Engineer: The target is the Toprim domain of RecR, a DNA repair protein from Bifidobacterium adolescentis, and the binder is a nanobody.

Target sequence: SVICVVEEPKDVMSIERTREYRGMYHVLGGVINPMANVQPSDLNIAKLIERLKDSEVKEVILALNPNVEGEATTSFLSQLLSQTDIKVTRLASGLP

Starting nanobody: EVQLQASGGGLVQAGGSLRLSCAASRSIEDIFGAGWYRQAPGKQRELVASIILEVYINYPDSVKGRFAISRDNAENTVYLQMNSLKPEDTAVYYCNTLADFAGDFWGQGTQVTVSS

A model of the two together, with the target as the first chain:
Amino acid sequence: SVICVVEEPKDVMSIERTREYRGMYHVLGGVINPMANVQPSDLNIAKLIERLKDSEVKEVILALNPNVEGEATTSFLSQLLSQTDIKVTRLASGLP
Amino acid sequence: EVQLQASGGGLVQAGGSLRLSCAASRSIEDIFGAGWYRQAPGKQRELVASIILEVYINYPDSVKGRFAISRDNAENTVYLQMNSLKPEDTAVYYCNTLADFAGDFWGQGTQVTVSS
Repeated sequence: SVICVVEEPKDVMSIERTREYRGMYHVLGGVINPMANVQPSDLNIAKLIERLKDSEVKEVILALNPNVEGEATTSFLSQLLSQTDIKVTRLASGLP
Repeated sequence: EVQLQASGGGLVQAGGSLRLSCAASRSIEDIFGAGWYRQAPGKQRELVASIILEVYINYPDSVKGRFAISRDNAENTVYLQMNSLKPEDTAVYYCNTLADFAGDFWGQGTQVTVSS
């Protein structure tokens, strides 16, 4: 199965409108932001790891916004998940 | 700045055991993940053990059942117990951690040599 990681609940609706994804979602509750003192430990990352341990998830799709904070969060999660055997992909923006 | 010190390497006969240690220079309370890697001459570095939030532990098939990773938060240390060592385990072993804001950190390597 597949989990799509998003920043906030509203992002779920945005992805649902594309009708291109039918898997599960995980809502982080924010993004890494040193200026606002938001650390990885402030996000729902521990809950994500528990879901991955307790399920047959084979792929995680990172669907974070392509800005400085979203890229930092994507990089952190990519490095963390590289220590698992789970496939990590990024949700492409829809352009050629 | 967090610094990592890997130690415990050395020369051992095949079938023997070694315990590697990776100590952090300061508290690692917010460590999300830690891992041991190895690199033999002419080969790419490969993961040999990882532990994420003390709950998700992963080993490649080449070492599964022989190697065990653990961490001791009170001593800021990550361990790798290596049993039933083989000559093909000969490599420089490195540790890393992934923590809040500090990014990922790599220790200096420790040489493990397994003789037949």

What is the site like?

Analyst: It is mostly helical. The target's Ile45, Ile49, Phe76 and Leu80 form a hydrophobic patch, with Gln39, Pro40 and Ser41 on one side and Lys53, Gln83, Thr84 and Asp85 on another. Numbering is sequential along each chain, not by an antibody scheme. Every structure and binding outcome here is computed, not measured.

Engineer: The starting nanobody is our running best. Before I order a mutant with Phe32 to Trp, Tyr56 to Asn and Leu98 to Trp, does it hurt binding?

Analyst: Yes, predicted binding suffers badly, and no reliable pose emerges. The binder's Phe32 in CDR1 and Leu98 in CDR3 both lie against target Phe76, where two tryptophans may not fit. Asn56 in CDR2 also gives up a ring resting on target Leu52, Lys53 and Thr84.

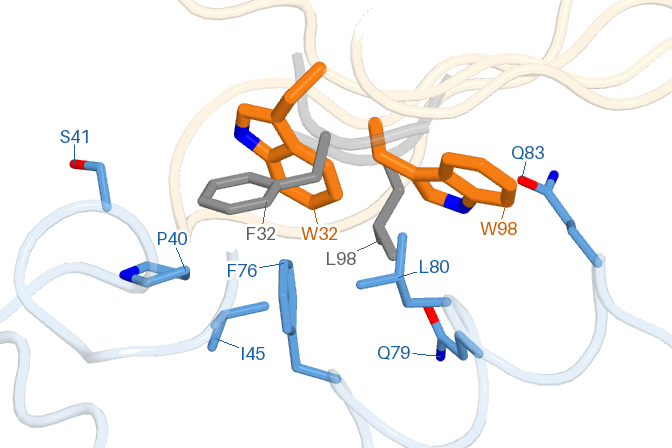
Phe32 to Trp and Leu98 to Trp, overlaid on the earlier pose near target Pro40, Phe76 and Leu80, with old side chains gray, new ones orange and target residues blue. Throughout, dashed lines are the polar contacts of just the one model drawn; the text counts only contacts that most of the models share.

Engineer: Rate Gly35 to Glu, Asn58 to Ser and Asp100 to Asn as positive, negative or null for affinity.

Analyst: Strongly negative, by prediction, with no dependable complex. The binder's Asp100 hydrogen-bonds to target Ser41, which neutral Asn may do less well. Glu35 might crowd target Gln83, while Asn58 has little contact to lose.

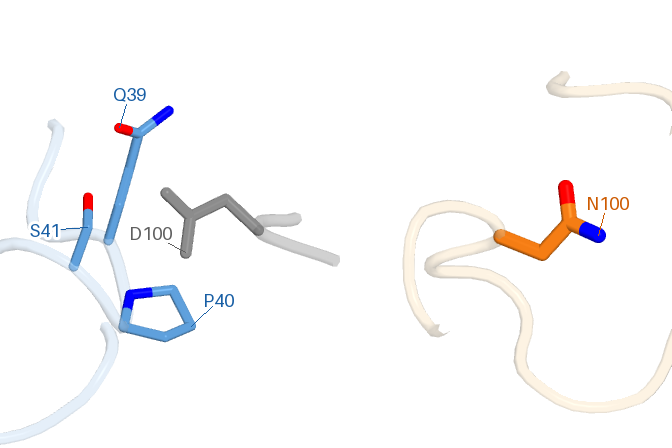
Asp100 to Asn, overlaid on the earlier pose beside target Gln39, Pro40 and Ser41.

Engineer: With Phe32 to Lys, Ile52 to Glu and Tyr56 to Ala, does the mutant bind more tightly than the running best?

Analyst: No, modelled binding is far weaker and the placement uncertain. The binder's Phe32 and Ile52 cover the hydrophobic patch, Ile52 at target Ile49 and Leu80. Burying charges there is probably costly, and Ala56 removes a ring too.

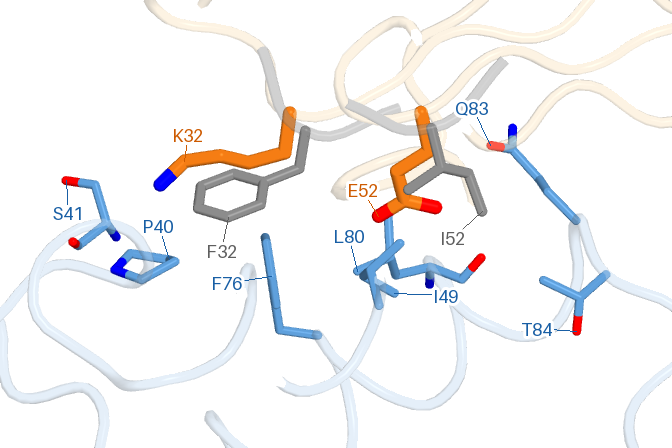
Phe32 to Lys and Ile52 to Glu, overlaid on the earlier pose near target Ile49, Phe76 and Leu80.

Engineer: Would Tyr56 to Asp with Asp104 to Leu hurt?

Analyst: Yes, severely, in a prediction that settles on no pose. The binder's Tyr56 hydrogen-bonds to target Asp85, which a short acid might repel instead. Asp104 in CDR3 only grazes target Gln79, so I suspect position 56.

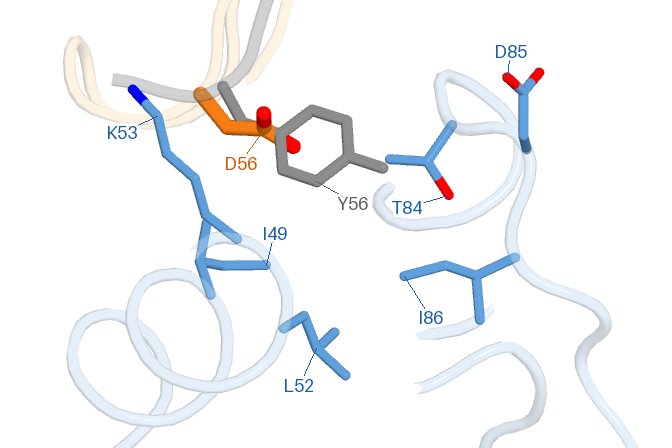
Tyr56 to Asp near target Leu52, Lys53 and Asp85.

Engineer: How do you rate Tyr56 to Phe with Asp100 to Arg?

Analyst: Strongly negative, most likely; the model cannot place it reliably. Phe56 keeps the ring but lacks the hydroxyl for target Asp85, and Arg100 swaps the acid bonded to target Ser41 for a long cation. Either could be responsible.

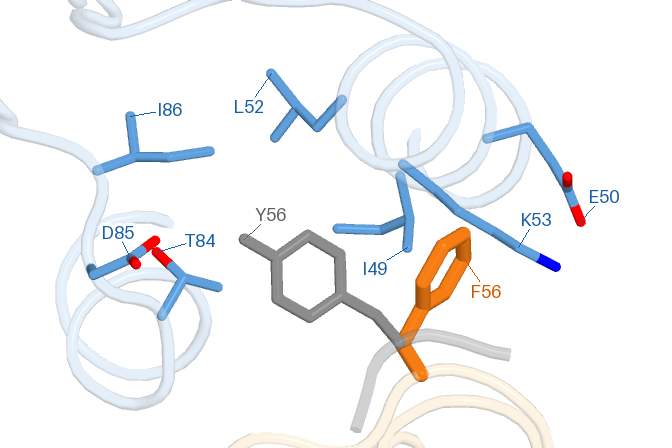
Tyr56 to Phe, overlaid on the earlier pose by target Lys53, Thr84 and Asp85.

Engineer: Do Leu98 to Met, Asp100 to Glu and Phe101 to Val tighten binding?

Analyst: No, predicted binding is essentially unchanged, so the running best stands. Met98 still meets target Phe76, Gln79 and Leu80, and Glu100 keeps the bonds to target Ser41. Val101 abandons nearly all of Phe101's contacts, from target Ile32 to Gln39, suggesting that ring is dispensable.

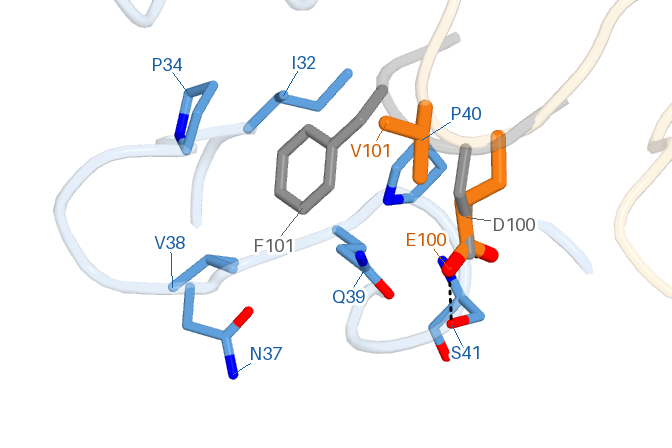
Asp100 to Glu and Phe101 to Val near target Pro34, Gln39 and Ser41.

Engineer: Before I order Tyr56 to Glu with Leu98 to Phe, does binding suffer?

Analyst: Yes, it is predicted to fall steeply, leaving no trustworthy pose. Glu56 would trade a ring for a charge near target Asp85, and rigid Phe98 may fit against target Phe76 and Leu80 less easily than Leu or Met.

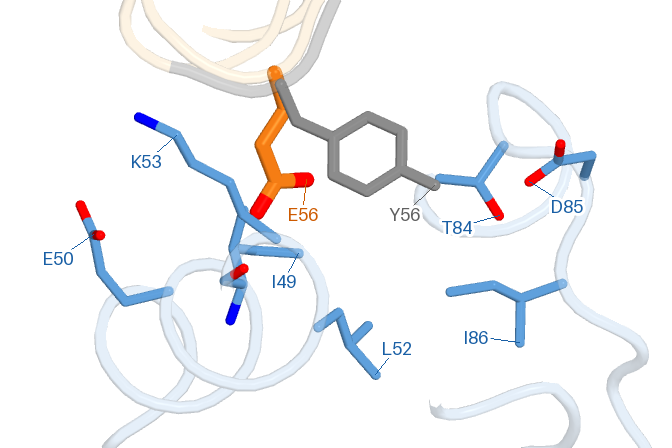
Tyr56 to Glu, overlaid on the earlier pose near target Lys53 and Asp85.

Engineer: Rate Tyr56 to Asp, Asn96 to Leu and Leu98 to Tyr.

Analyst: Strongly negative in the prediction, with no clear binding arrangement. Besides putting an acid at 56 and a ring at 98, it removes the amide through which the binder's Asn96, in CDR3, bonds to target Gln83.

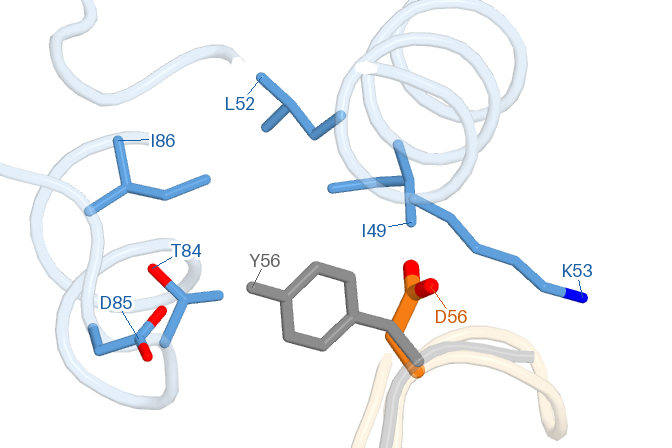
Tyr56 to Asp, overlaid on the earlier pose by target Leu52, Thr84 and Asp85.

Engineer: Does a mutant with Phe32 to Tyr, Ser50 to Thr and Asn58 to Arg bind more tightly?

Analyst: No, computed binding is much weaker, and the pose is unresolved. The binder's Ser50 in CDR2 bonds to the backbone of target Gln83, where an extra methyl might interfere. Tyr32 adds a hydroxyl at the patch and Arg58 a charge near target Asp85; I cannot separate their effects.

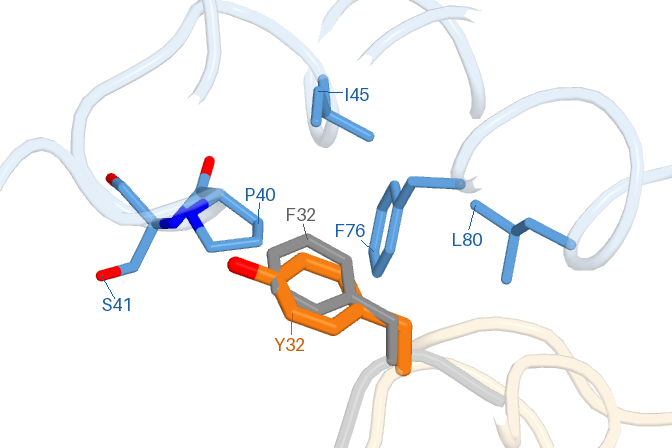
Phe32 to Tyr near target Pro40, Ile45 and Phe76.

Engineer: Would Gly33 to Tyr, Val55 to Ala and Asn58 to Tyr hurt?

Analyst: Yes, greatly, by a prediction that finds no convincing complex. All three original residues make only light contact. The binder's Gly33 sits near target Leu80 and Gln83, possibly without room for a ring.

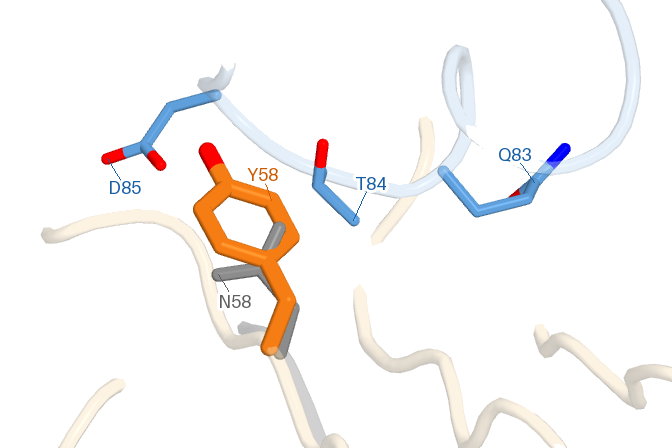
Asn58 to Tyr beside target Gln83, Thr84 and Asp85.

Engineer: Positive, negative or null for Gly33 to Gln, Val55 to Gln and Asp100 to Ala?

Analyst: Negative, the model says. Gln33 gains a hydrogen bond to target Gln83, as does the binder's Asn58, but its Ser50 and Asn96 lose theirs. Ala100 cannot hold the bonds to target Ser41, and Gln55 remains peripheral. The losses seem to outweigh the gains.

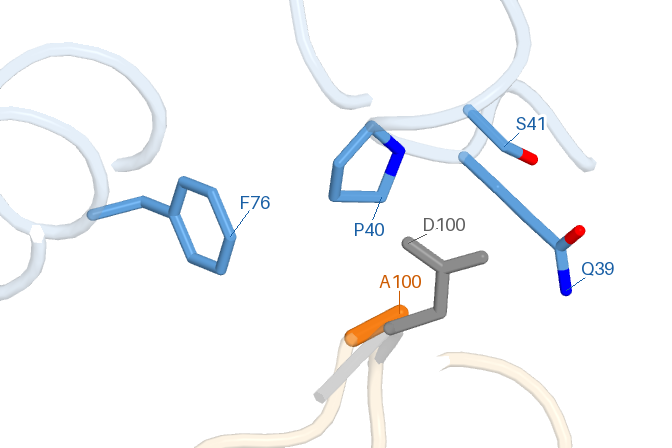
Asp100 to Ala near target Gln39, Pro40 and Ser41.

Engineer: Do Asn58 to Phe, Phe101 to Thr and Asp104 to Leu give tighter binding?

Analyst: Yes, predicted binding is tighter, and this becomes the running best. Phe58 rests against target Asp85 and Leu104 against target Gln79, both previously glancing contacts, while Thr101 keeps only target Gln39. The fuller rim contact may offset lost hydrogen bonds from the binder's Tyr37 to target Gln83 and Tyr56 to target Asp85.

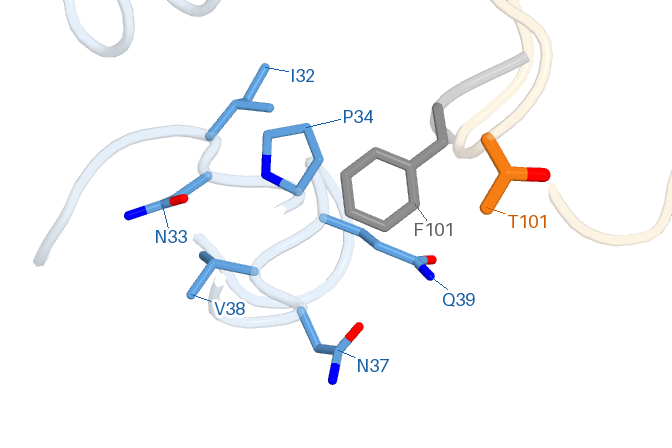
Phe101 to Thr near target Pro34, Val38 and Gln39.

Engineer: On that new design, do Ser50 to Ala, Ile52 to Val and Leu104 to Asn hurt?

Analyst: Yes, predicted binding suffers greatly. Ala50 loses the bond to the backbone of target Gln83, a plausible cause. Yet Val52 still reaches the patch, Asn104 bonds to target Gln79, and the binder's Tyr56 regains its bond to target Asp85, so the contacts only partly explain the drop.

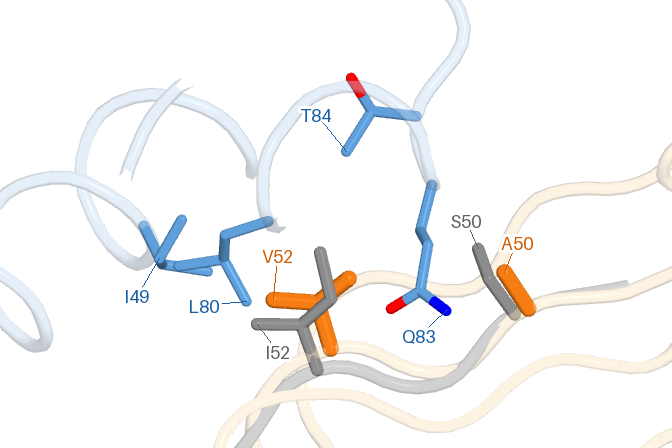
Ile52 to Val and Ser50 to Ala near target Ile49, Leu80 and Gln83.

Engineer: Rate Phe32 to Tyr, Gly33 to Thr and Gly103 to Glu.

Analyst: Positive, by prediction, and all three are carried forward. Tyr32 stays on the patch and bonds to the backbone of target Ala46, so Tyr is tolerated in this setting. Thr33 fills space against target Leu80 and bonds to target Gln83, suiting that half-greasy, half-polar spot. The binder's Tyr37 recovers its bond to the same glutamine. Glu103 makes no lasting contact.

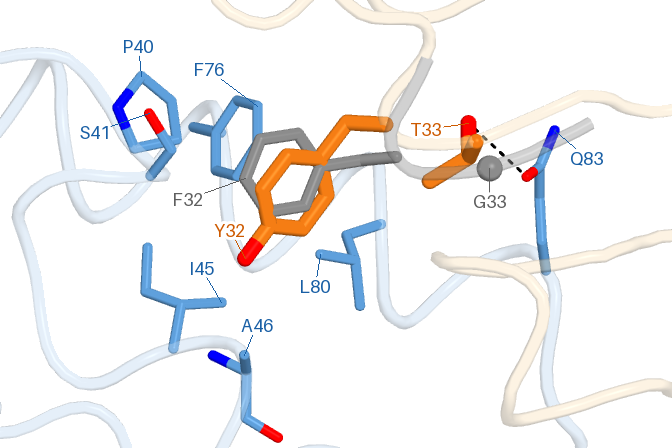
Phe32 to Tyr and Gly33 to Thr near target Ala46, Leu80 and Gln83.

Engineer: Does adding Val55 to Ile, Tyr56 to Leu and Leu98 to Arg tighten binding?

Analyst: No, modelled binding is weaker. Ile55 keeps Val's partners, but Leu56 loses target Leu52 and Thr84. Arg98 bonds to target Gln79 while giving up Leu80, and the binder's Leu104 loses its contact with that glutamine. Reduced nonpolar coverage is the likely cost.

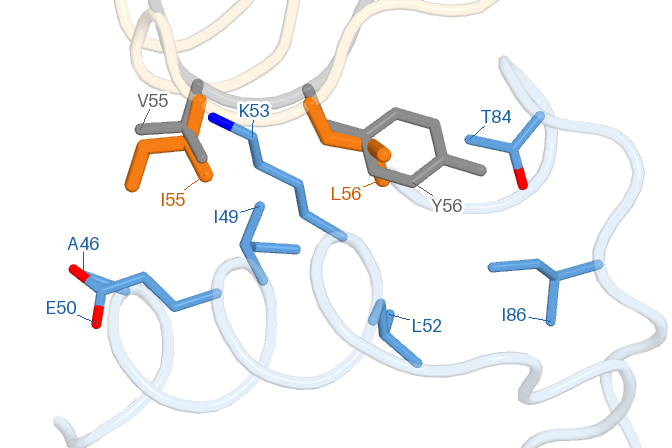
Tyr56 to Leu and Val55 to Ile near target Ile49, Leu52 and Lys53.

Engineer: Before I order Ala34 to Lys with Ser50 to Gly, does it hurt?

Analyst: Yes, predicted binding drops sharply. Lys34 finds no steady partner, and Gly50 loses the bond to the backbone of target Gln83. Other binder residues close in on that glutamine, while Tyr32 slips off target Ile45 and Leu80. Ser50 may help seat the whole interface.

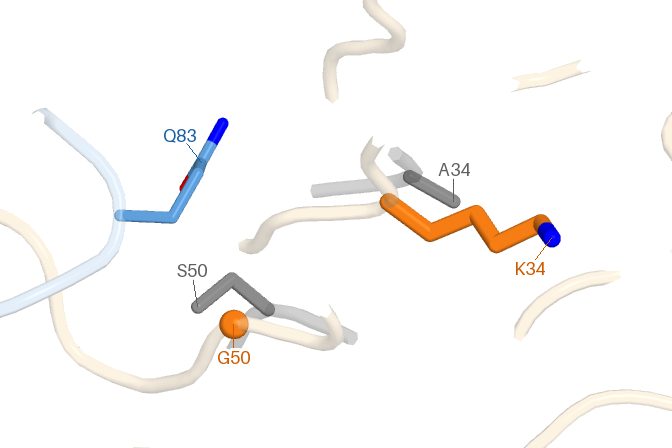
Ser50 to Gly and Ala34 to Lys beside target Gln83.

Engineer: How do you rate Ile52 to Glu with Thr101 to Lys?

Analyst: Strongly negative, most likely, with no credible pose predicted. The binder's Thr101 only brushes target Gln39, so the likelier problem is Glu52, again a charge facing target Ile49 and Leu80.

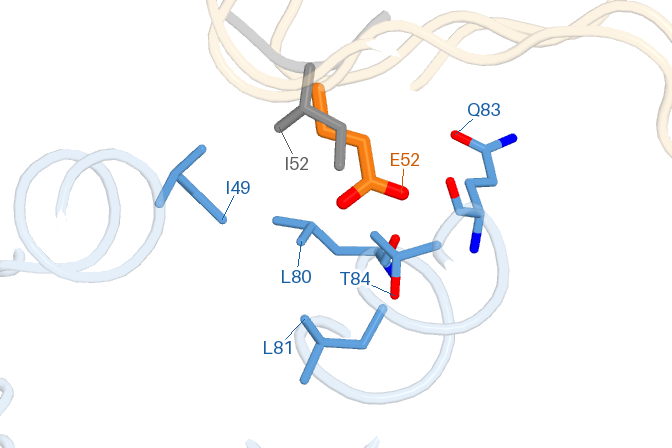
Ile52 to Glu, overlaid on the earlier pose by target Ile49 and Leu80.

Engineer: With Val55 to Ile and Ile57 to Thr, is binding tighter?

Analyst: Yes, it is predicted to be tighter, making this the running best. Ile55 lies against target Ile49 and Glu50, and its backbone now hydrogen-bonds to target Lys53. Position 57 has no steady contact before or after, though it could influence the shape of CDR2.

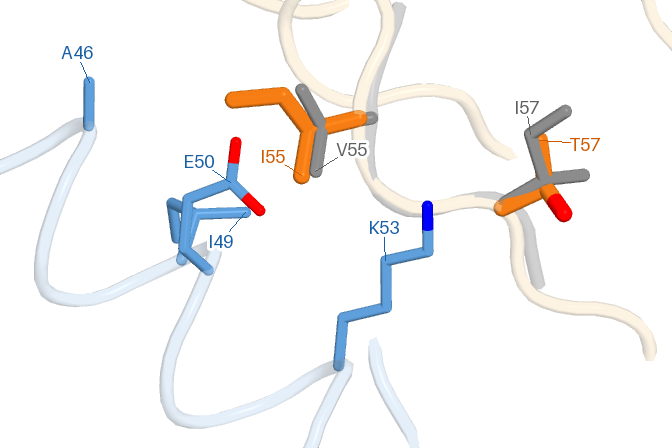
Val55 to Ile and Ile57 to Thr near target Ile49, Glu50 and Lys53.

Engineer: Would Tyr32 to Lys with Tyr56 to Asn hurt?

Analyst: Yes, predicted binding suffers heavily and the pose moves. Lys32 leaves the patch, Asn56 loses target Leu52 and Thr84, and the binder's Thr33 and Tyr37 stop bonding to target Gln83. The two rings probably help hold the nanobody in position.

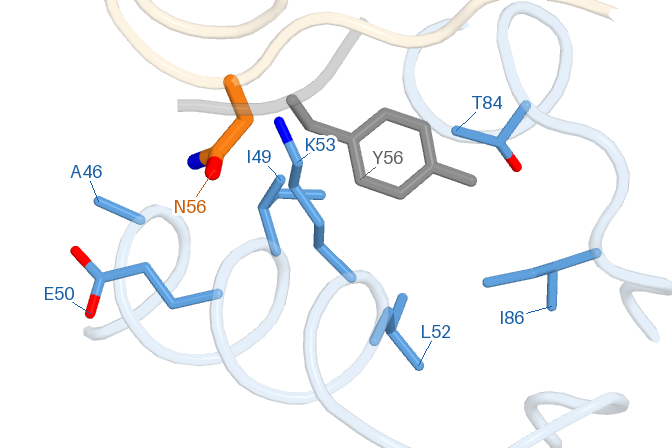
Tyr56 to Asn near target Ile49, Leu52 and Lys53.

Engineer: Which design is best overall?

Analyst: The one combining Phe32 to Tyr, Gly33 to Thr, Val55 to Ile, Ile57 to Thr, Asn58 to Phe, Phe101 to Thr, Gly103 to Glu and Asp104 to Leu. It is predicted to bind far better than the start, with a confidently modelled interface.

Final nanobody: EVQLQASGGGLVQAGGSLRLSCAASRSIEDIYTAGWYRQAPGKQRELVASIILEIYTFYPDSVKGRFAISRDNAENTVYLQMNSLKPEDTAVYYCNTLADTAELFWGQGTQVTVSS

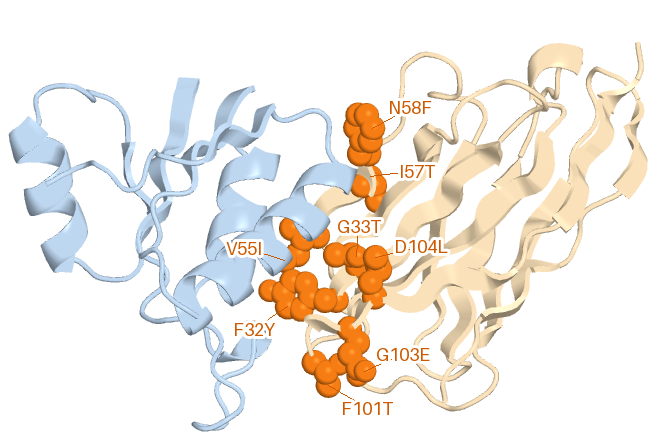
The final complex, with the target pale blue, the binder pale orange and side chains that differ from the start as orange spheres.

Engineer: So what does this target want from a binder?

Analyst: The changes came in groups, so individual roles are inferred. The predictions favor covering the hydrophobic patch with Tyr or Phe at binder position 32, Ile at 52, and Leu or Met at 98. They favor keeping Tyr56 against target Leu52, Lys53 and Thr84, since every mutant replacing it fares worse.

Target Gln83 is the polar hub, hydrogen-bonded by the binder's Thr33, Tyr37, Ser50 and Asn96, while target Ser41 suits Asp or Glu at binder position 100. At the rim, the favored designs carry nonpolar Ile55, Phe58 and Leu104, and need no ring at 101. The predictions argue against charges at 32, 52, 56 or 98, rings at 33 or 98, and replacing Ser50 or removing the acid at 100.